A tyrosine on a helix of MraZ, a transcriptional regulator from Yersinia pestis bv. Antiqua, sits among the charged and polar side chains facing this 93-residue minibinder. All structures and outcomes here are computed predictions, plausible but untested by experiment.

The target: MFRGATMVNLDSKGRLAVPTRYRESLNEESQGQMVCTIDLHQPCLLLYPLPEWEIIEQKLSRLSSMNPAERRVQRLLLGHASECQMDGAGRLLIAGTLRQHAGLNKEVMLVGQFNKFELWDEQTWYQQVKDDIDAEQSTQEPLSERLQGLSL

The starting binder: MSYRARIAAHFYRHVRRQPDLSESRKTLKILVALFFQSRGIVLSQEEISRFADLILRAMGGGLTPEEFARRVVEAGLSDPEQDAEDLAAARNQ

In silico complex, binder last:
Amino acid sequence: MFRGATMVNLDSKGRLAVPTRYRESLNEESQGQMVCTIDLHQPCLLLYPLPEWEIIEQKLSRLSSMNPAERRVQRLLLGHASECQMDGAGRLLIAGTLRQHAGLNKEVMLVGQFNKFELWDEQTWYQQVKDDIDAEQSTQEPLSERLQGLSL
Amino acid sequence: MSYRARIAAHFYRHVRRQPDLSESRKTLKILVALFFQSRGIVLSQEEISRFADLILRAMGGGLTPEEFARRVVEAGLSDPEQDAEDLAAARNQ
């Protein structure tokens, strides 16, 4: 279970070091094999351990290629998917086209999201956090059924 | 220069690039806490408040990040003993 946000530096070759606390579980879960792709809605990347990505692929394979919206989701997520392998130093190479999509600079936020990570440019991440706080305080949107039942 | 002061100046640089991050003191305090936590540094509530207030004053005065870093040291929010603890915490991430 991945949670919290950690700043990691992107080196000149486009590699980032996975925080040490995740390396054992990633090696056990996936032998360090990962898949990185774009997020459909936000200016970030999604980074999955390979077994978790395979679950996503199965869901995508059940979408109808005859439905234009569903086919577009398939193209975006599968078409941008890049396999990457954690090396002996715990580093991952993030493909240049993906780095460009998310506008990644040197400081990258690795954000845990249960079974995957998000990769954000650090400056963009703080704006996103502010926007999220503002949206929650506005109370303009009706709560989803699941949010209505959530006790915090 | 002090490690914590350099880290704080880096966050101040982010706020200068997007000044709306400092529109609300409450939101700014959350962002201060998150920024330091992402680098392995857990600030006390008092430290969070003092950093946020210092950032608000520095924004009002148009300080450079380098001037802000000096203000952090002058305010006693960064000293050698604290730096050693902060560096150890960052390495253990």

Is F35S/Q93T predicted to be better than the start, worse, or tied? Better, and it becomes the running best. In the binder's third helix, Phe35 lies against target Glu122 and Tyr126, whereas Ser35 hydrogen-bonds to Tyr126. Binder Phe11 now reaches that ring too, and binder His10 bonds to Glu122. The binder's last residue, 93, only grazes the target either way.

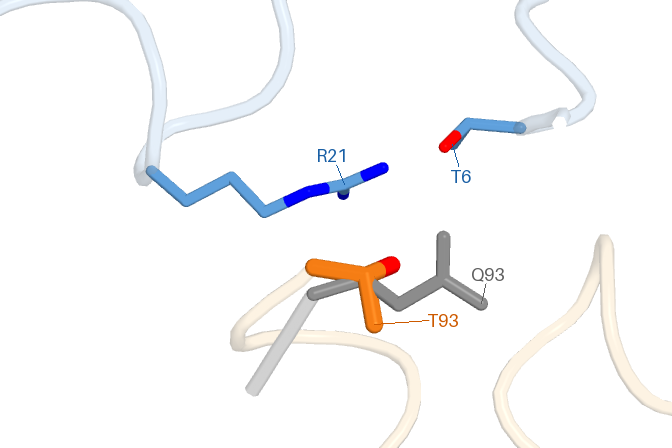
Q93T near target Thr6 and Arg21, with the old side chain gray, the new one orange and target residues blue. Here and below, any dashes link polar atoms that lie close in one sampled model; the text follows the consensus of the predictions, so the two can differ.

What is the expected outcome of R17N/R39K? Probably diminished binding. In the binder's first helix, Asn17 largely loses arginine's contact with target Gln123. Binder Lys39 still meets target Met7 but lacks the salt bridge to Glu122, so positive charge alone may not suffice.

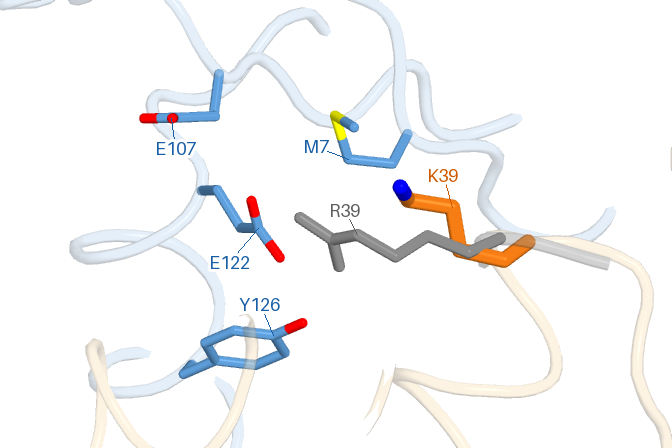
R39K with target Met7, Glu107, Glu122 and Tyr126.

Is predicted binding lower or higher after T93I? Slightly higher, and the mutation is kept. Where threonine only brushed target Pro19 and Thr20, isoleucine rests against target Thr6 and makes a backbone hydrogen bond with Thr20, perhaps steadying the binder's tail.

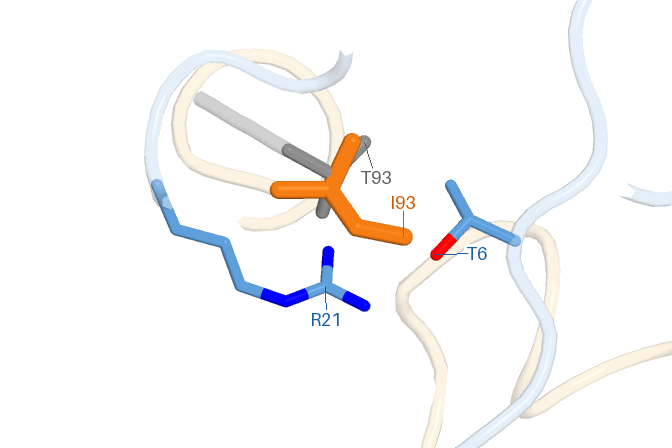
T93I with target Thr6 and Arg21.

Does Q18T/Q37V model as a stronger binder, a weaker one, or no change? No change, so the running best stays. In a binder loop, the shorter Thr18 keeps the hydrogen bond to target Gln123 but loses Gln127. In helix 3, Val37 gives up only a faint contact with target Ala5.

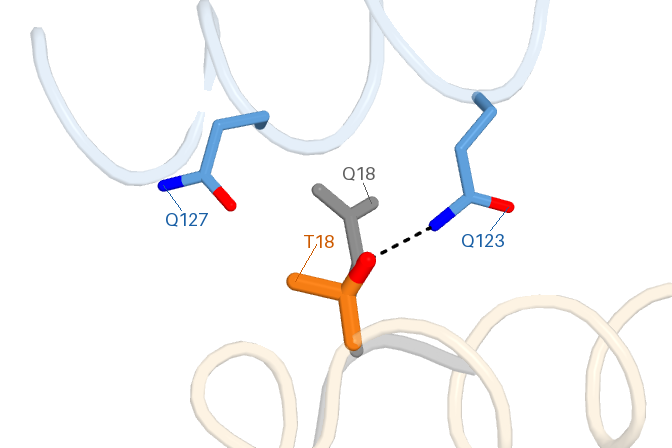
Q18T with target Gln123 and Gln127.

Better, worse or a tie: how is H10R/I93Q expected to fare? A tie, and it is set aside. Binder Arg10, in helix 1, trades histidine's hydrogen bond to target Glu122 for a salt bridge with Glu107, plausibly an even exchange. Binder Gln93 loses target Thr6 but retains the backbone bond with Thr20.

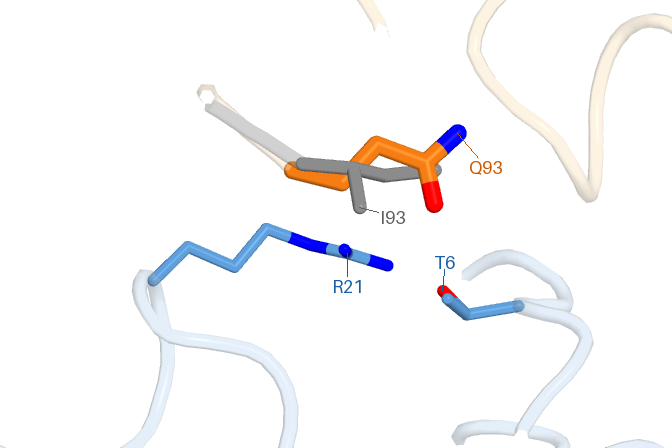
I93Q with target Thr6 and Arg21.

What should H14M/I93Q do to modelled binding? Probably leave it unchanged, and neither mutation is kept. Binder Met14, in helix 1, covers target Glu122, Gln123 and Tyr126 as histidine did, without the side-chain hydrogen bonds. Binder Gln93 adds hydrogen bonds to target Thr6 and Arg21, with no net benefit for the pair.

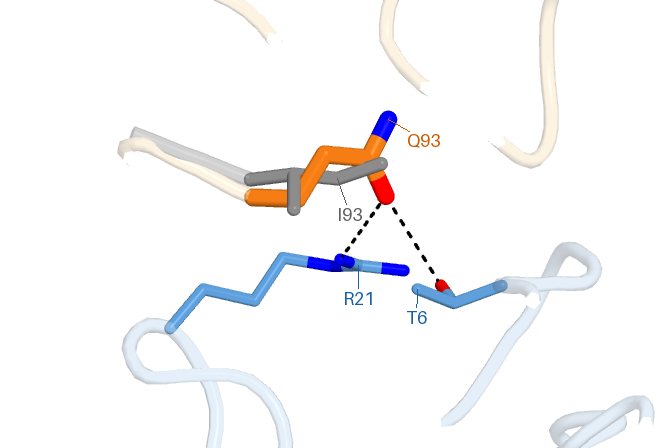
I93Q beside target Thr6 and Arg21.

Does computed binding fall or rise with T27K/S38W? It falls sharply. In binder helix 3, Lys27 leaves target Lys130 for Ile133, Asp134 and Gln137. Binder Trp38 keeps serine's contacts and adds target Ala5, Trp125 and Tyr126, but binder His14 loses target Glu122. The bulky ring may disturb the binder's seating, though either mutation could be responsible.

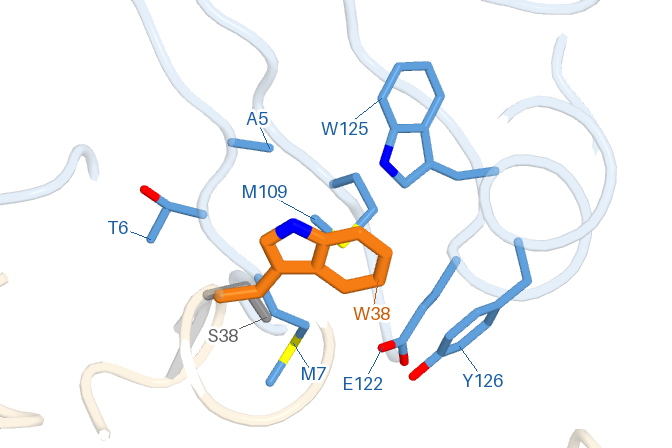
S38W with target Ala5, Thr6, Met7, Met109, Trp125 and Tyr126.

Is S35F predicted to bind more strongly, more weakly, or the same? Far more weakly. Phenylalanine again lies against target Glu122 and Tyr126, removing serine's bond to the tyrosine, while binder His10 and His14 lose their bonds to Glu122. This lone reversal suggests that Ser35 drove the gain from F35S/Q93T.

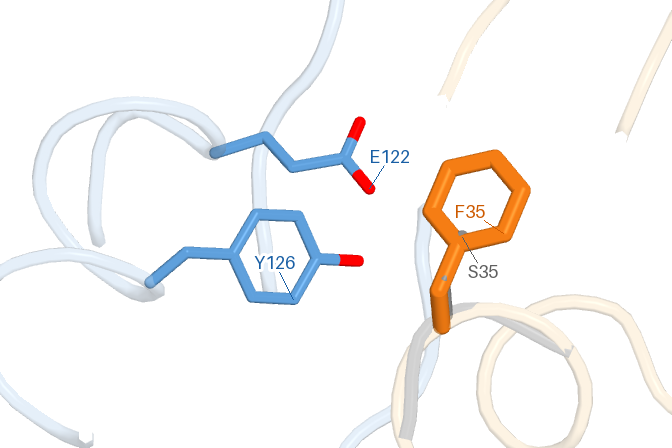
S35F with target Glu122 and Tyr126.

Does H14F come out better, worse or level in the predictions? Worse. Binder Phe14 touches target Tyr126 and Gln127 but abandons histidine's contacts with Glu122 and Gln123. A rigid, nonpolar ring seems to fit this partly polar spot less well than histidine or flexible methionine.

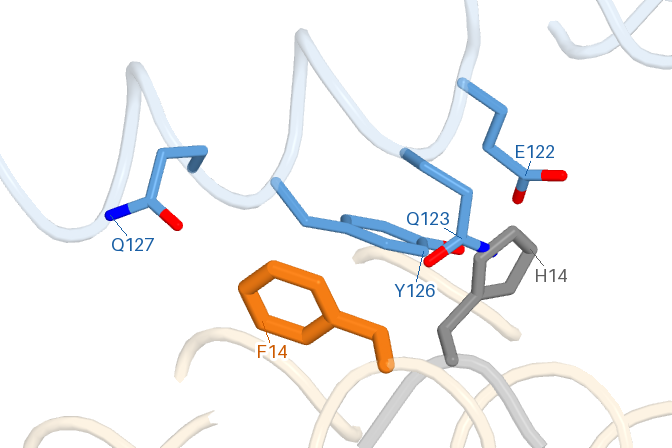
H14F with target Glu122, Gln123, Tyr126 and Gln127.

What binding is expected from T27L/S38L? Probably much diminished. Binder Leu27 meets target Lys130 just as threonine did, while Leu38 spreads onto target Ala5 and Trp125. Binder Arg17 and Gln18 lose their packing against target Gln123, again hinting that bulk at position 38 costs contacts elsewhere.

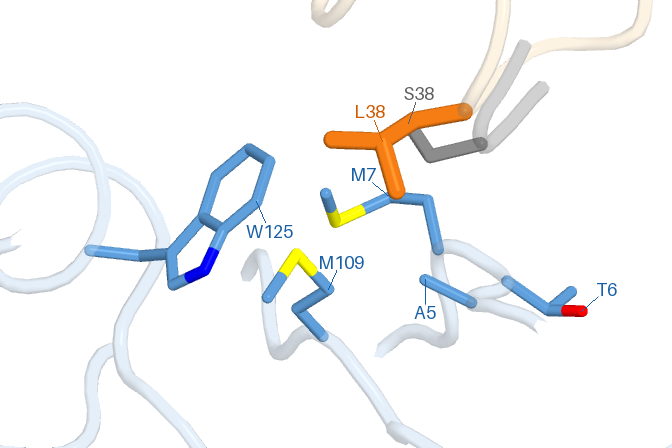
S38L with target Ala5, Thr6, Met7, Met109 and Trp125.

Is modelled affinity lower or higher after F11M/Q18N? Slightly lower. Binder Met11, in helix 1, preserves phenylalanine's contact with target Tyr126. Binder Asn18, a carbon shorter than glutamine, still bonds to target Gln127 but no longer reaches Gln123, which may contribute to the dip.

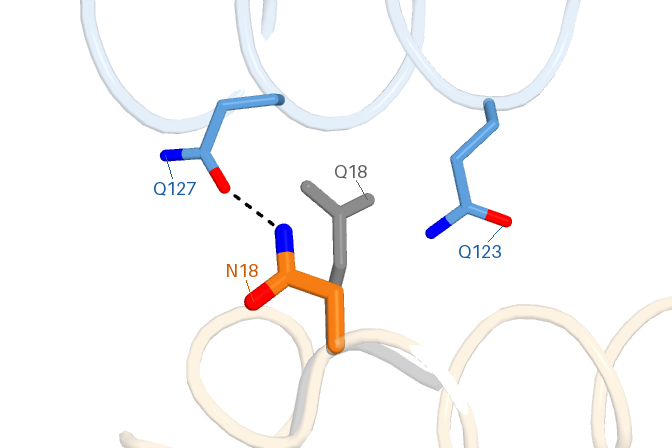
Q18N with target Gln123 and Gln127.

Stronger, weaker or unchanged: where do the predictions place D20W/S38Y? Much weaker. In binder helix 2, Trp20 keeps aspartate's contacts with target Gln127 and Lys130. Binder Tyr38 gains a hydrogen bond to target Trp125 but leaves Thr6, and binder His14 loses target Glu122. Crowding at position 38 is again a plausible cause.

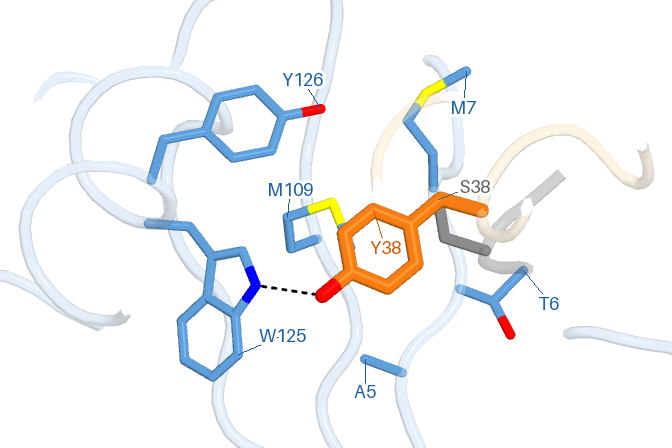
S38Y with target Ala5, Thr6, Met7, Met109, Trp125 and Tyr126.

Is H14M/Q37R computed to be better, worse or tied? Slightly better, and both mutations join the running best. Binder Met14 retains the packing against target Glu122, Gln123 and Tyr126 and the backbone bond to Gln123, without histidine's side-chain bonds. Binder Arg37 has no lasting target contact, where glutamine grazed Ala5. The contacts do not explain the gain.

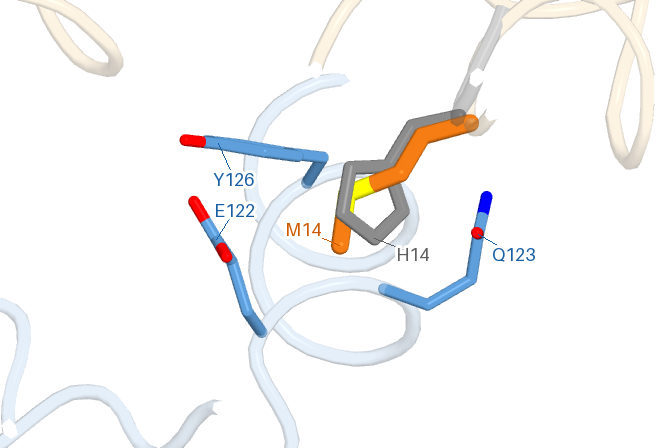
H14M with target Glu122, Gln123 and Tyr126.

What is the predicted effect of Y3K? Probably weaker binding. Neither side chain, early in binder helix 1, holds a contact with the target. Binder Ile93 loses its hold on target Thr6 and Thr20, so the effect appears indirect.

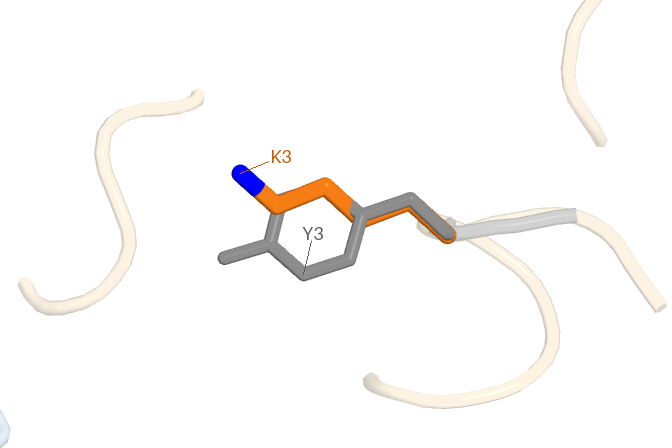
Y3K, with no target residue near enough to draw.

Does M14E lower or raise expected binding? It lowers it. Binder Glu14 keeps methionine's contacts with target Gln123 and Tyr126 and adds a hydrogen bond to Gln123. However, it brings negative charge close to target Glu107 and Glu122, and repulsion probably outweighs that bond.

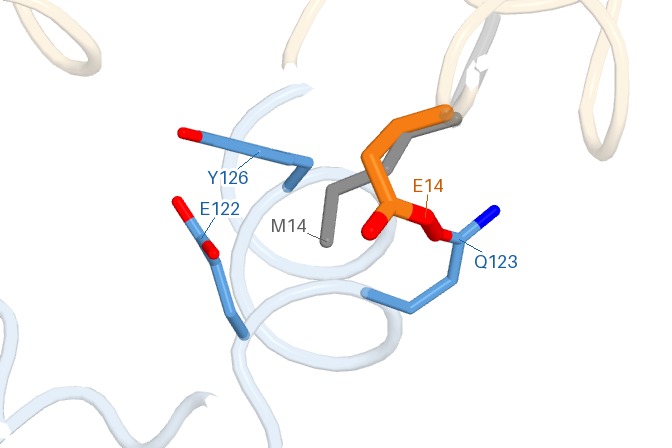
M14E with target Glu122, Gln123 and Tyr126.

Is I41R/F51Y modelled as stronger, weaker or no different? Weaker. Binder positions 41, in a loop, and 51, in helix 4, make no lasting target contact before or after. Binder Met14 loses target Glu122, so the more polar replacements may shift the binder's own packing, but the contacts give no direct explanation.

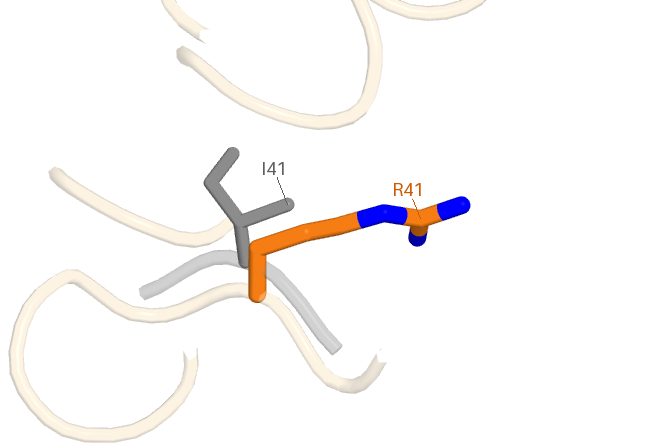
I41R, with no target residue near enough to draw.

Better, worse or a tie: what is predicted for S35M? A tie, so serine stays. Binder Met35 lies against target Glu122 and Tyr126, and a backbone hydrogen bond to the tyrosine replaces serine's side-chain bond. Phenylalanine's trouble here may therefore be its rigid ring more than size alone.

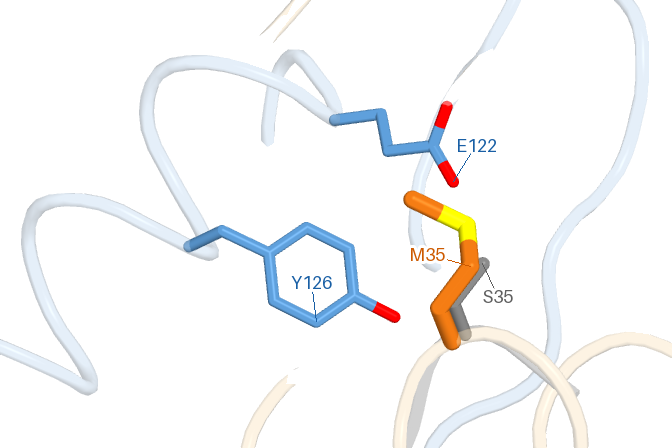
S35M with target Glu122 and Tyr126.

What outcome is expected for H10N/S38H? Probably reduced binding. Binder Asn10 only skims target Glu107 and Glu122, losing histidine's hydrogen bond. Binder His38 gains bonds to target Trp125 and the Ala5 backbone, but binder Ser35 loses its bond to target Tyr126. Either mutation could account for the drop.

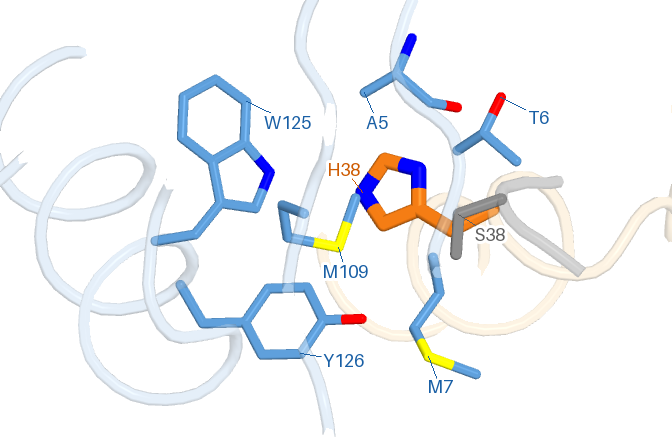
S38H with target Ala5, Thr6, Met7, Met109, Trp125 and Tyr126.

Which design is best overall? The one carrying H14M/F35S/Q37R/Q93I, which is predicted to bind far better than the start, with a confidently modelled interface.

Its sequence: MSYRARIAAHFYRMVRRQPDLSESRKTLKILVALSFRSRGIVLSQEEISRFADLILRAMGGGLTPEEFARRVVEAGLSDPEQDAEDLAAARNI

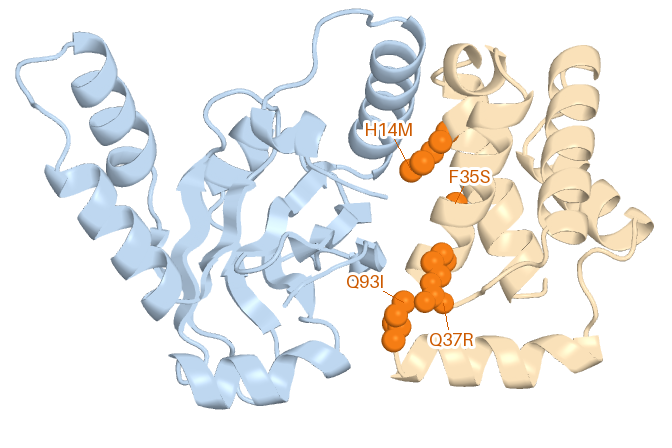
The final complex, with the target pale blue, the binder pale orange and side chains that differ from the start as orange spheres.

What does this target want from a binder? The predictions favor surrounding target Tyr126 with nonpolar side chains, here binder Phe11, Met14, Leu21 and Leu31, and offering it a hydrogen bond from Ser35. Methionine serves about as well at binder position 35, and histidine is workable at 14. Target Glu122 is met by binder His10 and Arg39, and target Gln123 and Gln127 by binder Arg17 and Gln18. Further along, binder Glu23 pairs with target Lys130, while binder Ile30 and Leu34 cover target Ile133 and Val129. A small serine at binder position 38 bonds backbone to backbone with target Met7, and binder Ile93 adds a modest anchor at target Thr6 and Thr20.

The predictions disfavor phenylalanine at binder positions 14 and 35, and negative charge at 14. Every design with a larger residue at 38 also fares worse, although each carries a second mutation. Even away from the interface, they favor leaving binder Tyr3 and the pair Ile41 and Phe51 as they are.